Researcher: The target is a surface-adhesin E family protein from the Burkholderia cepacia complex: MKRIFLALSLACIVNTALASNWTPIGQSKFERVEVERNSMRRDGTHVQVWVREVFVSPRNGPAGKPFDTLMYRQSIDCMHGTTTVSTMTWNLNGNVVESRAQSDSFDIVPDSVSEFVEQAICPTK

The starting binder is a nanobody: QVQLVESGGGSVQAGGSLRLSCAASGVVPSIYEMGWFRQAPGKQREFVAAIKVQLGIPYYADSVKGRFTITRDNAKNTMYLQMDSLKPEDTAVYYCNAQLVKKYGEGPDYWGQGTQVTVSS

Predicted structure:
């Protein structure tokens, strides 16, 4: 039998096993914040990760639609302590109900959620 | 320690407008979200609107969406609630709230003293 078929089967199995690993990094009375550790992507001193905020009760987003989860792509410059938040989705019951592009950069404030993300994904010194 | 001071409450006729302010002081840089709750006589305190401090993302209760607008001036650590098309049902004491997120345990929240809003027919 030809050896070509064995290589294809192995590649498919590996990719599905790493789809999701949401790890808590902080909480308040009204929400928890988690990072998706399998979504980390390193590019020089920058590390990108998916972050989600899960609300205790649904809220209305900017377009007036109910959502229970806010998700966004966060990039941390691990060398300079700055961060950028991009692609943002409002989700209800696992479905996207609104999305926006965003590209704001800001300094990571001590004891902030962005610092908790930095601590979770940046190498220790 | 966060201190919150509300202002801008008052009386107005239905269809009118008011603008509430909430100034935050103390250890302000760690505030994750600021918002407004309200309590009418004989009712439970209810969520009105909130804004993510760093991201600037607003959230609204069904009862106020399209009429109220929440904004924040990060340089002044001040949050504003523009209330348009006011109804008698909006009559309540409005409380400013600030929420922190903690890595371990539940982050605390802080409350202002409240400001009265009265909307007459």
């Amino acid at each position: 039998m030809k050896r070509i078929f064995l290589a294809l089967s192995l590649a498919c199995i590996v990719n599905t096993a790493l789809a999701s690993n949401w790890t808590p990094i902080g909480q308040s009375k009204f929400e928890r914040v988690e990072v998706e550790r399998n979504s980390m992507r390193r590019d020089g001193t920058h590390v990108q990760v998916w972050v989600r905020e899960v609300f205790v009760s649904p809220r209305n987003g900017p377009a007036g639609k109910p959502f229970d989860t806010l998700m966004y792509r966060q990039s941390i410059d691990c060398m300079h302590g700055t961060t950028t938040v991009s692609t943002m989705t409002w989700n209800l019951n696992g479905n996207v109900v609104e999305s926006r592009a965003q590209s704001d950069s800001f300094d990571i404030v001590p004891d902030s959620v962005s610092e908790f993300v930095e601590q979770a994904i940046c190498p220790t010194k | 320690q966060v201190q919150l001071v509300e202002s801008g409450g008052g009386s107005v006729q239905a269809g009118g407008s008011l603008r509430l302010s909430c100034a935050a002081s103390g250890v302000v840089p760690s505030i994750y979200e600021m918002g407004w709750f309200r309590q009418a006589p004989g009712k439970q305190r209810e969520f009105v609107a909130a804004i993510k401090v760093q991201l600037g993302i607003p959230y609204y209760a069904d009862s106020v969406k399209g009429r109220f607008t929440i904004t924040r001036d990060n340089a002044k650590n001040t949050m504003y609630l523009q209330m348009d098309s006011l109804k008698p049902e909006d009559t309540a004491v409005y409380y400013c709230n600030a929420q922190l997120v903690k890595k371990y345990g539940e982050g605390p929240d802080y409350w202002g003293q409240g400001t009265q809003v009265t909307v007459s027919s």

How does it sit?

Modeller: Every structure and binding effect here is computed, not measured. Numbering is sequential along each chain, not an antibody scheme. CDR3 pairs its backbone with the target strand at Gln27, while its Val101 rests against target Val113 and Phe116. In CDR2, Lys52 forms salt bridges with target Glu31 and Glu53, and Leu55 and Ile57 cover a hydrophobic patch including target Val85, Met88 and Trp90. This design is our first reference.

Researcher: Would glutamate in place of Gln99 and alanine in place of Val101 help or hurt the predicted interaction?

Modeller: Hurt. Position 99 lets go of target Phe30, and Ala101 trades valine's contacts for one with target Asp111. Lost hydrophobic packing is a likely cause, though either change could be responsible.

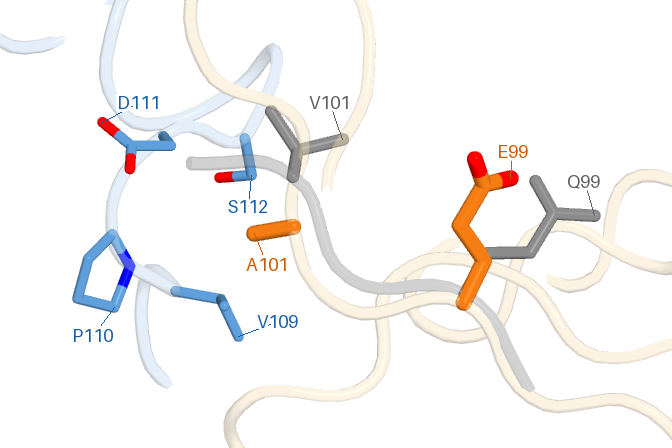
Ala101 and Glu99 with target Val109 to Ser112, the old binder laid onto the new pose; old side chains are gray, new ones orange and target residues blue. Throughout, dashed lines are the polar contacts of just the one model drawn; only those that persist from model to model count as bonds in the text.

Researcher: So if I introduce isoleucine in place of Pro58 and aspartate in place of Tyr59, does predicted binding go down?

Modeller: No, it holds steady, and the reference stays. Position 58 remains peripheral. Asp59 gives up tyrosine's packing against target Arg59 and Phe67 for a hydrogen bond to target Trp90, perhaps an even trade.

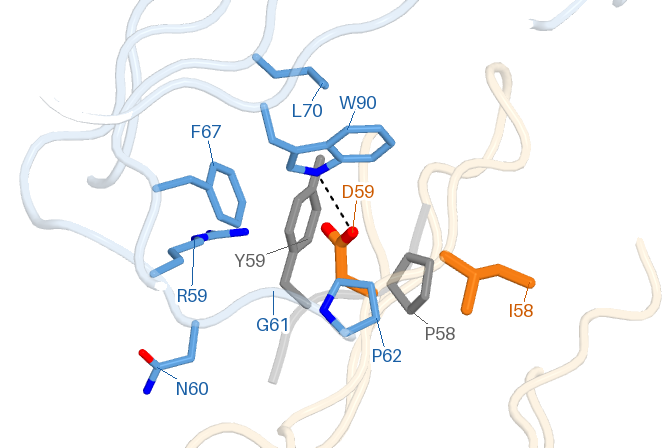
Asp59 and Ile58 with target Arg59, Pro62, Phe67 and Trp90.

Researcher: With threonine in place of Ser30 and aspartate in place of Gln54, is the binder predicted to be stronger or weaker than the reference?

Modeller: Weaker. Thr30 extends its contacts from target Asp111 along that loop, while Asp54 leaves target Phe106 to hydrogen-bond with target Ser114. Losing the aromatic neighbour may outweigh the gains.

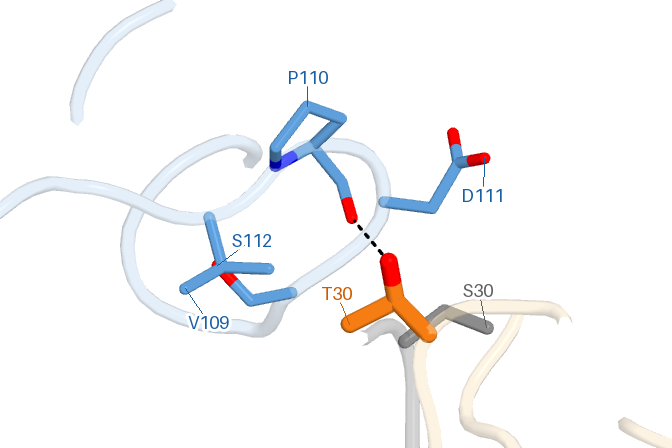
Thr30 with target Val109, Pro110, Asp111 and Ser112.

Researcher: Would tyrosine in place of Glu33, phenylalanine in place of Ile57, methionine in place of Glu106 and histidine in place of Gly107 help or hurt?

Modeller: Hurt badly, by prediction. The old residues held target Arg59, the hydrophobic patch and the Gln27 region. The variant cannot be placed reliably, so crowding by the new rings is only a guess.

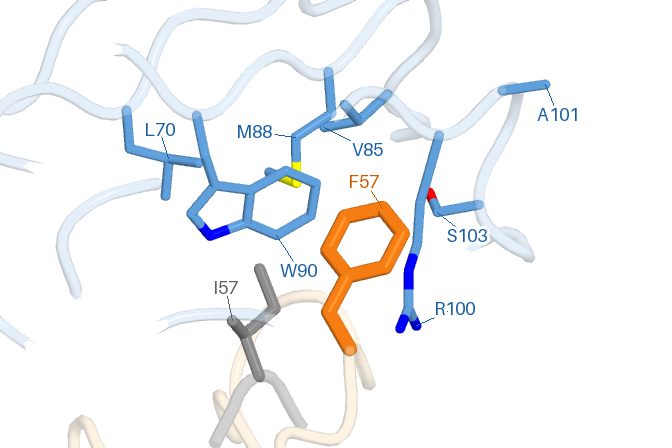
Phe57 with target Leu70, Val85, Met88 and Trp90.

Researcher: If I put phenylalanine in place of Leu100 and valine in place of Glu106, does predicted binding drop?

Modeller: No, it rises, and this becomes the reference. Val106 keeps glutamate's contacts with target Ser28 and Lys29 and adds Gln27; a beta-branched residue may suit that strand. Phe100 only grazes the target, as leucine did, but could still contribute.

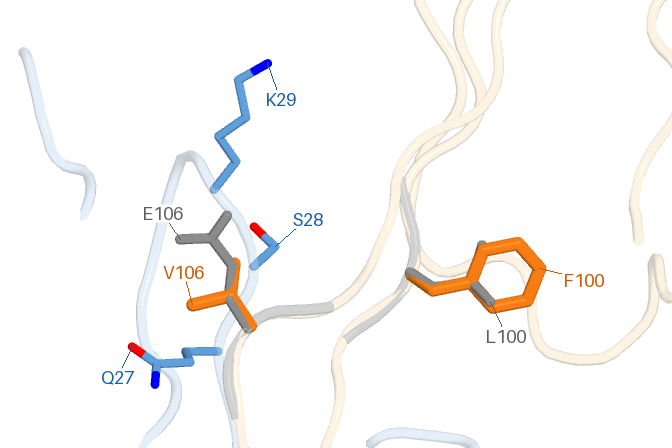
Val106 and Phe100 with target Gln27, Ser28 and Lys29.

Researcher: Take aspartate in place of Tyr32, glutamate in place of Lys102, glutamine in place of Lys103 and tyrosine in place of Gly107. Stronger or weaker?

Modeller: Neither; predicted binding is equivalent, so none is kept. Asp32 loses tyrosine's hydrogen bonds to target Glu31 and Glu53. Glu102 retains the backbone bond to target Gln27, and Gln103 still meets target Phe116 and Gln119. Position 107 loses its bond to target Gln27, but binder Gly105 gains one, possibly compensating.

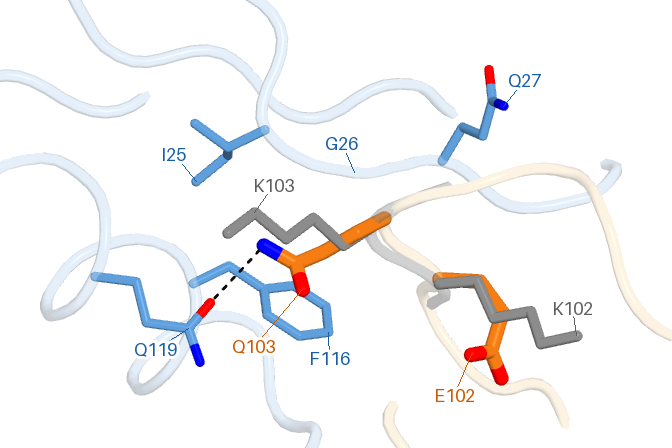
Gln103 and Glu102 with target Gln27, Phe116 and Gln119.

Researcher: Would alanine in place of Val106 and arginine in place of Gly107 help or hurt?

Modeller: Neither, really, in the prediction. Both positions lose steady contact with the target's Gln27 to Lys29 stretch, which suggests those contacts are dispensable and cautions against crediting Val106 alone earlier.

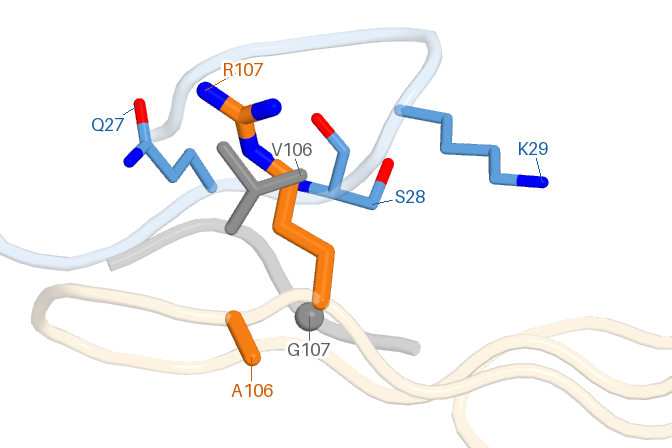
Arg107 and Ala106 with target Gln27, Ser28 and Lys29.

Researcher: With serine in place of Lys52 and aspartate in place of Ile57, does predicted binding go down?

Modeller: Yes, sharply, and no dependable pose emerges. Serine cannot replace lysine's salt bridges to target Glu31 and Glu53, and aspartate would bring charge against target Met88 and Trp90. Either could explain the fall.

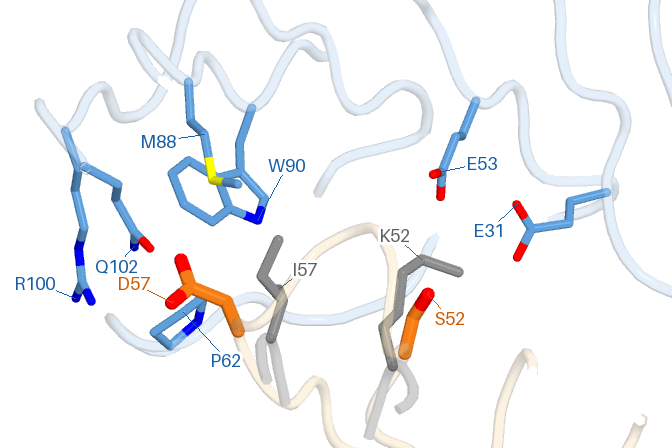
Asp57 and Ser52, the variant laid onto the earlier design's pose, with target Glu31, Glu53, Met88 and Trp90.

Researcher: What about lysine in place of Ser30, arginine in place of Tyr32, histidine in place of Gln54 and alanine in place of Gly107: stronger or weaker?

Modeller: Much weaker, as computed. The originals touched target Asp111, the glutamate pair, Phe106 and Gln27, respectively. The new placement is too uncertain to show which change matters.

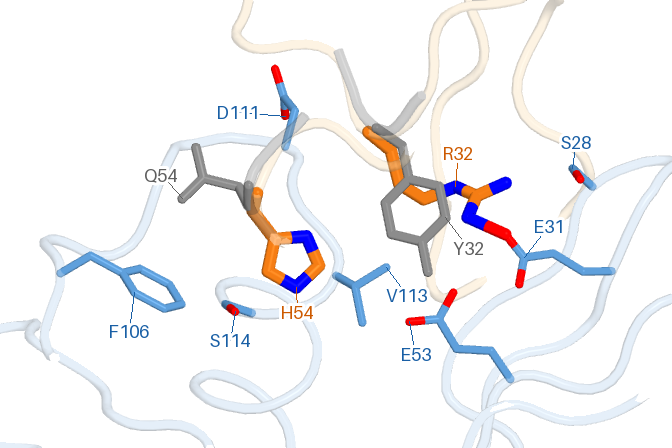
Arg32 and His54 with target Glu31, Glu53 and Phe106.

Researcher: Would tyrosine in place of Ser30, arginine in place of Tyr32, tyrosine in place of Leu55 and histidine in place of Phe100 help or hurt?

Modeller: They are predicted to hurt a great deal, and the contacts don't explain it. Tyr30 covers more of the target's Asp111 loop, Arg32 forms a salt bridge with target Glu53, Tyr55 exchanges target Tyr72 and Phe106 for Met88, and His100 stays marginal. Arg32 appears in both this round and the previous one, making it a suspect, though never isolated.

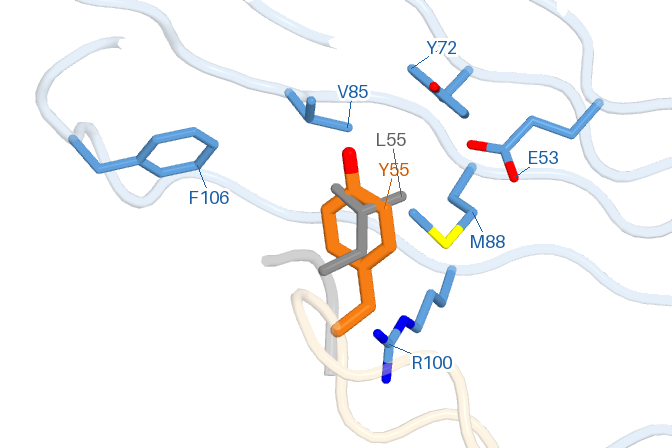
Tyr55 with target Tyr72, Val85, Met88 and Phe106.

Researcher: If I introduce lysine in place of both Pro29 and Ser30, does predicted binding fall?

Modeller: No, it stays level. Binder position 29 still only brushes target Val109. Lys30 adds a salt bridge to target Asp111, perhaps too exposed to water to gain much.

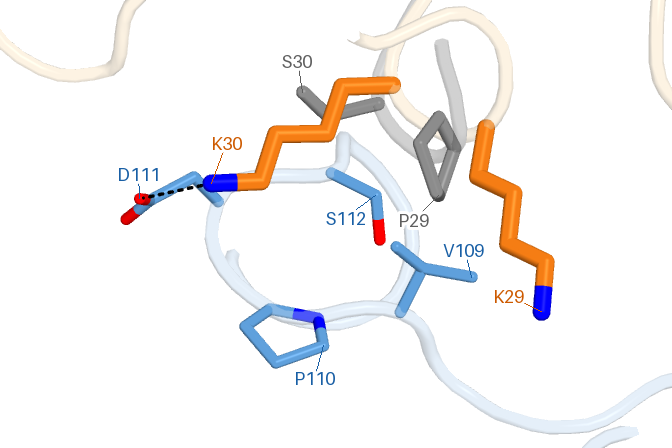
Binder Lys30 and Lys29 with target Val109 to Ser112.

Researcher: Does arginine in place of Phe100, with glutamate in place of Val106, make a stronger or weaker binder?

Modeller: Neither; it is expected to match the reference. Position 100 remains at the fringe, and Glu106 keeps target Ser28 and Lys29 while losing Gln27. That contact again looks optional.

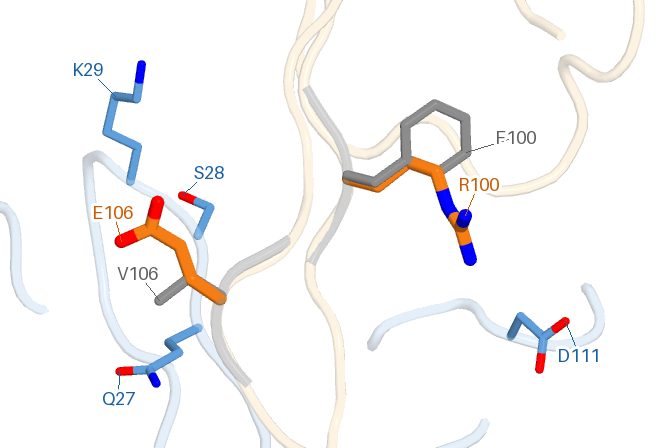
Glu106 and Arg100 with target Gln27, Ser28, Lys29 and Asp111.

Researcher: Would aspartate in place of Tyr32 and valine in place of Ile57 help or hurt the predicted interaction?

Modeller: Help, and both enter the reference. Val57 keeps isoleucine's contacts with target Met88 and Trp90. Asp32 swaps hydrogen bonds for a like charge beside target Glu31 and Glu53, normally unfavorable. However, binder Glu33 regains a salt bridge to target Arg59, Lys52 meets target Phe55, and Val101 reaches target Val33. Removing the ring may let neighbours settle, although Asp32 brought no net gain alongside different changes earlier.

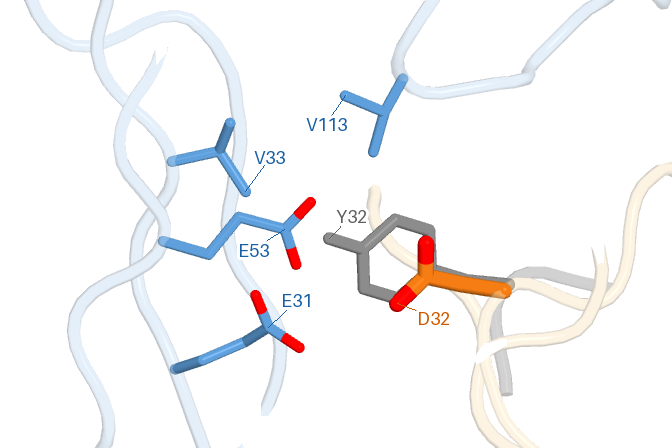
Asp32 with target Glu31, Val33, Glu53 and Val113.

Researcher: With glutamine in place of Glu33 and tyrosine in place of Asp109, does predicted binding go down?

Modeller: No, it holds, and neither is kept. Gln33 sheds both the salt bridge to target Arg59 and the like charge near target Glu31, which may cancel. Tyr109 replaces a salt bridge to target Lys29 with packing and a hydrogen bond.

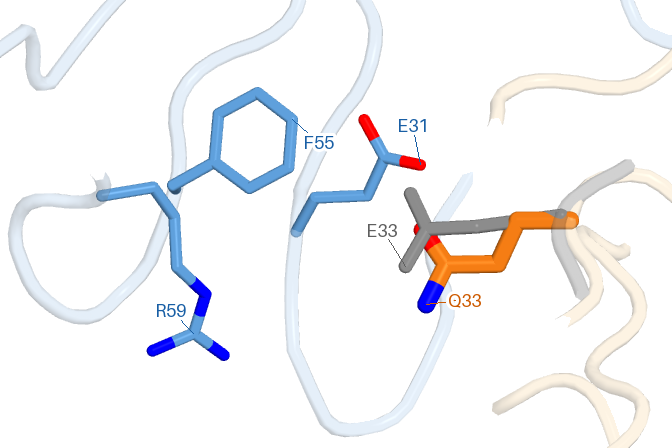
Gln33 with target Glu31, Phe55 and Arg59.

Researcher: Consider serine in place of Pro29, arginine in place of Gln54, aspartate in place of Tyr59 and alanine in place of Gln99. Stronger or weaker?

Modeller: Stronger in the prediction, so all four are kept. Arg54 stays against target Phe106 and adds a hydrogen bond to the backbone of target Asp107. Asp59 keeps contact with target Phe67 and Arg59, forming a salt bridge with the latter that was absent in its earlier round. Ala99 still meets target Phe30, and Ser29 skims target Val109. The new polar bonds plausibly help, but no change is isolated.

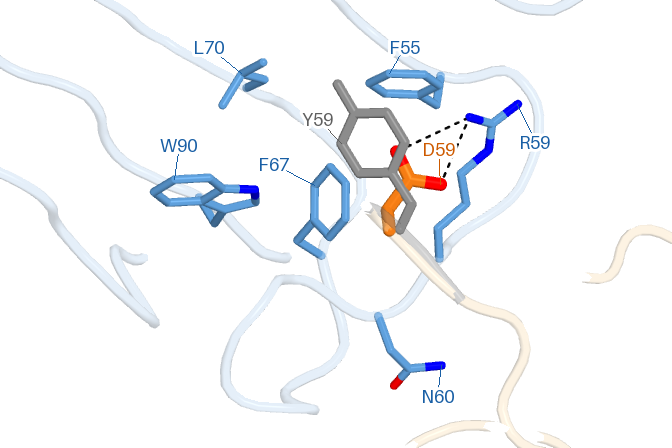
Binder Asp59 with target Phe55, Arg59 and Phe67.

Researcher: Which design is best overall?

Modeller: That one, predicted to bind far better than the start, with a confidently modelled interface. It carries Ser29, Asp32, Arg54, Val57, Asp59, Ala99, Phe100 and Val106: QVQLVESGGGSVQAGGSLRLSCAASGVVSSIDEMGWFRQAPGKQREFVAAIKVRLGVPDYADSVKGRFTITRDNAKNTMYLQMDSLKPEDTAVYYCNAAFVKKYGVGPDYWGQGTQVTVSS

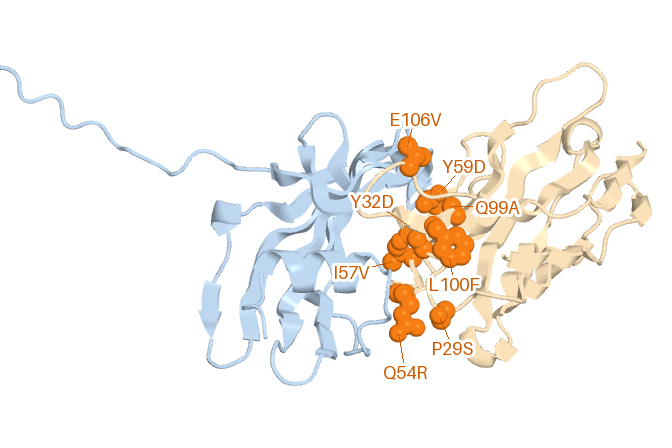
The final complex, target pale blue and binder pale orange, with side chains that differ from the start as orange spheres.

Researcher: What does this target want from a binder?

Modeller: The predictions favor aliphatic side chains at binder positions 55 and 57, over target Val85, Met88 and Trp90, and valine at 101 against target Val113 and Phe116. They favor lysine at 52 facing the target's glutamate pair and, as part of a combination, arginine at 54 and aspartate at 59. Position 102 pairs with target Gln27 through its backbone and accepts either charge, while 106 tolerates several side chains.

Changes always came in groups, so the warnings are inferences: avoid charge or aromatic bulk on the hydrophobic patch, and avoid shrinking Lys52 or Val101. Be wary of matching charges by eye, too. Beside the target's glutamates, both designs with arginine at 32 fare far worse in the predictions, while the best carries aspartate.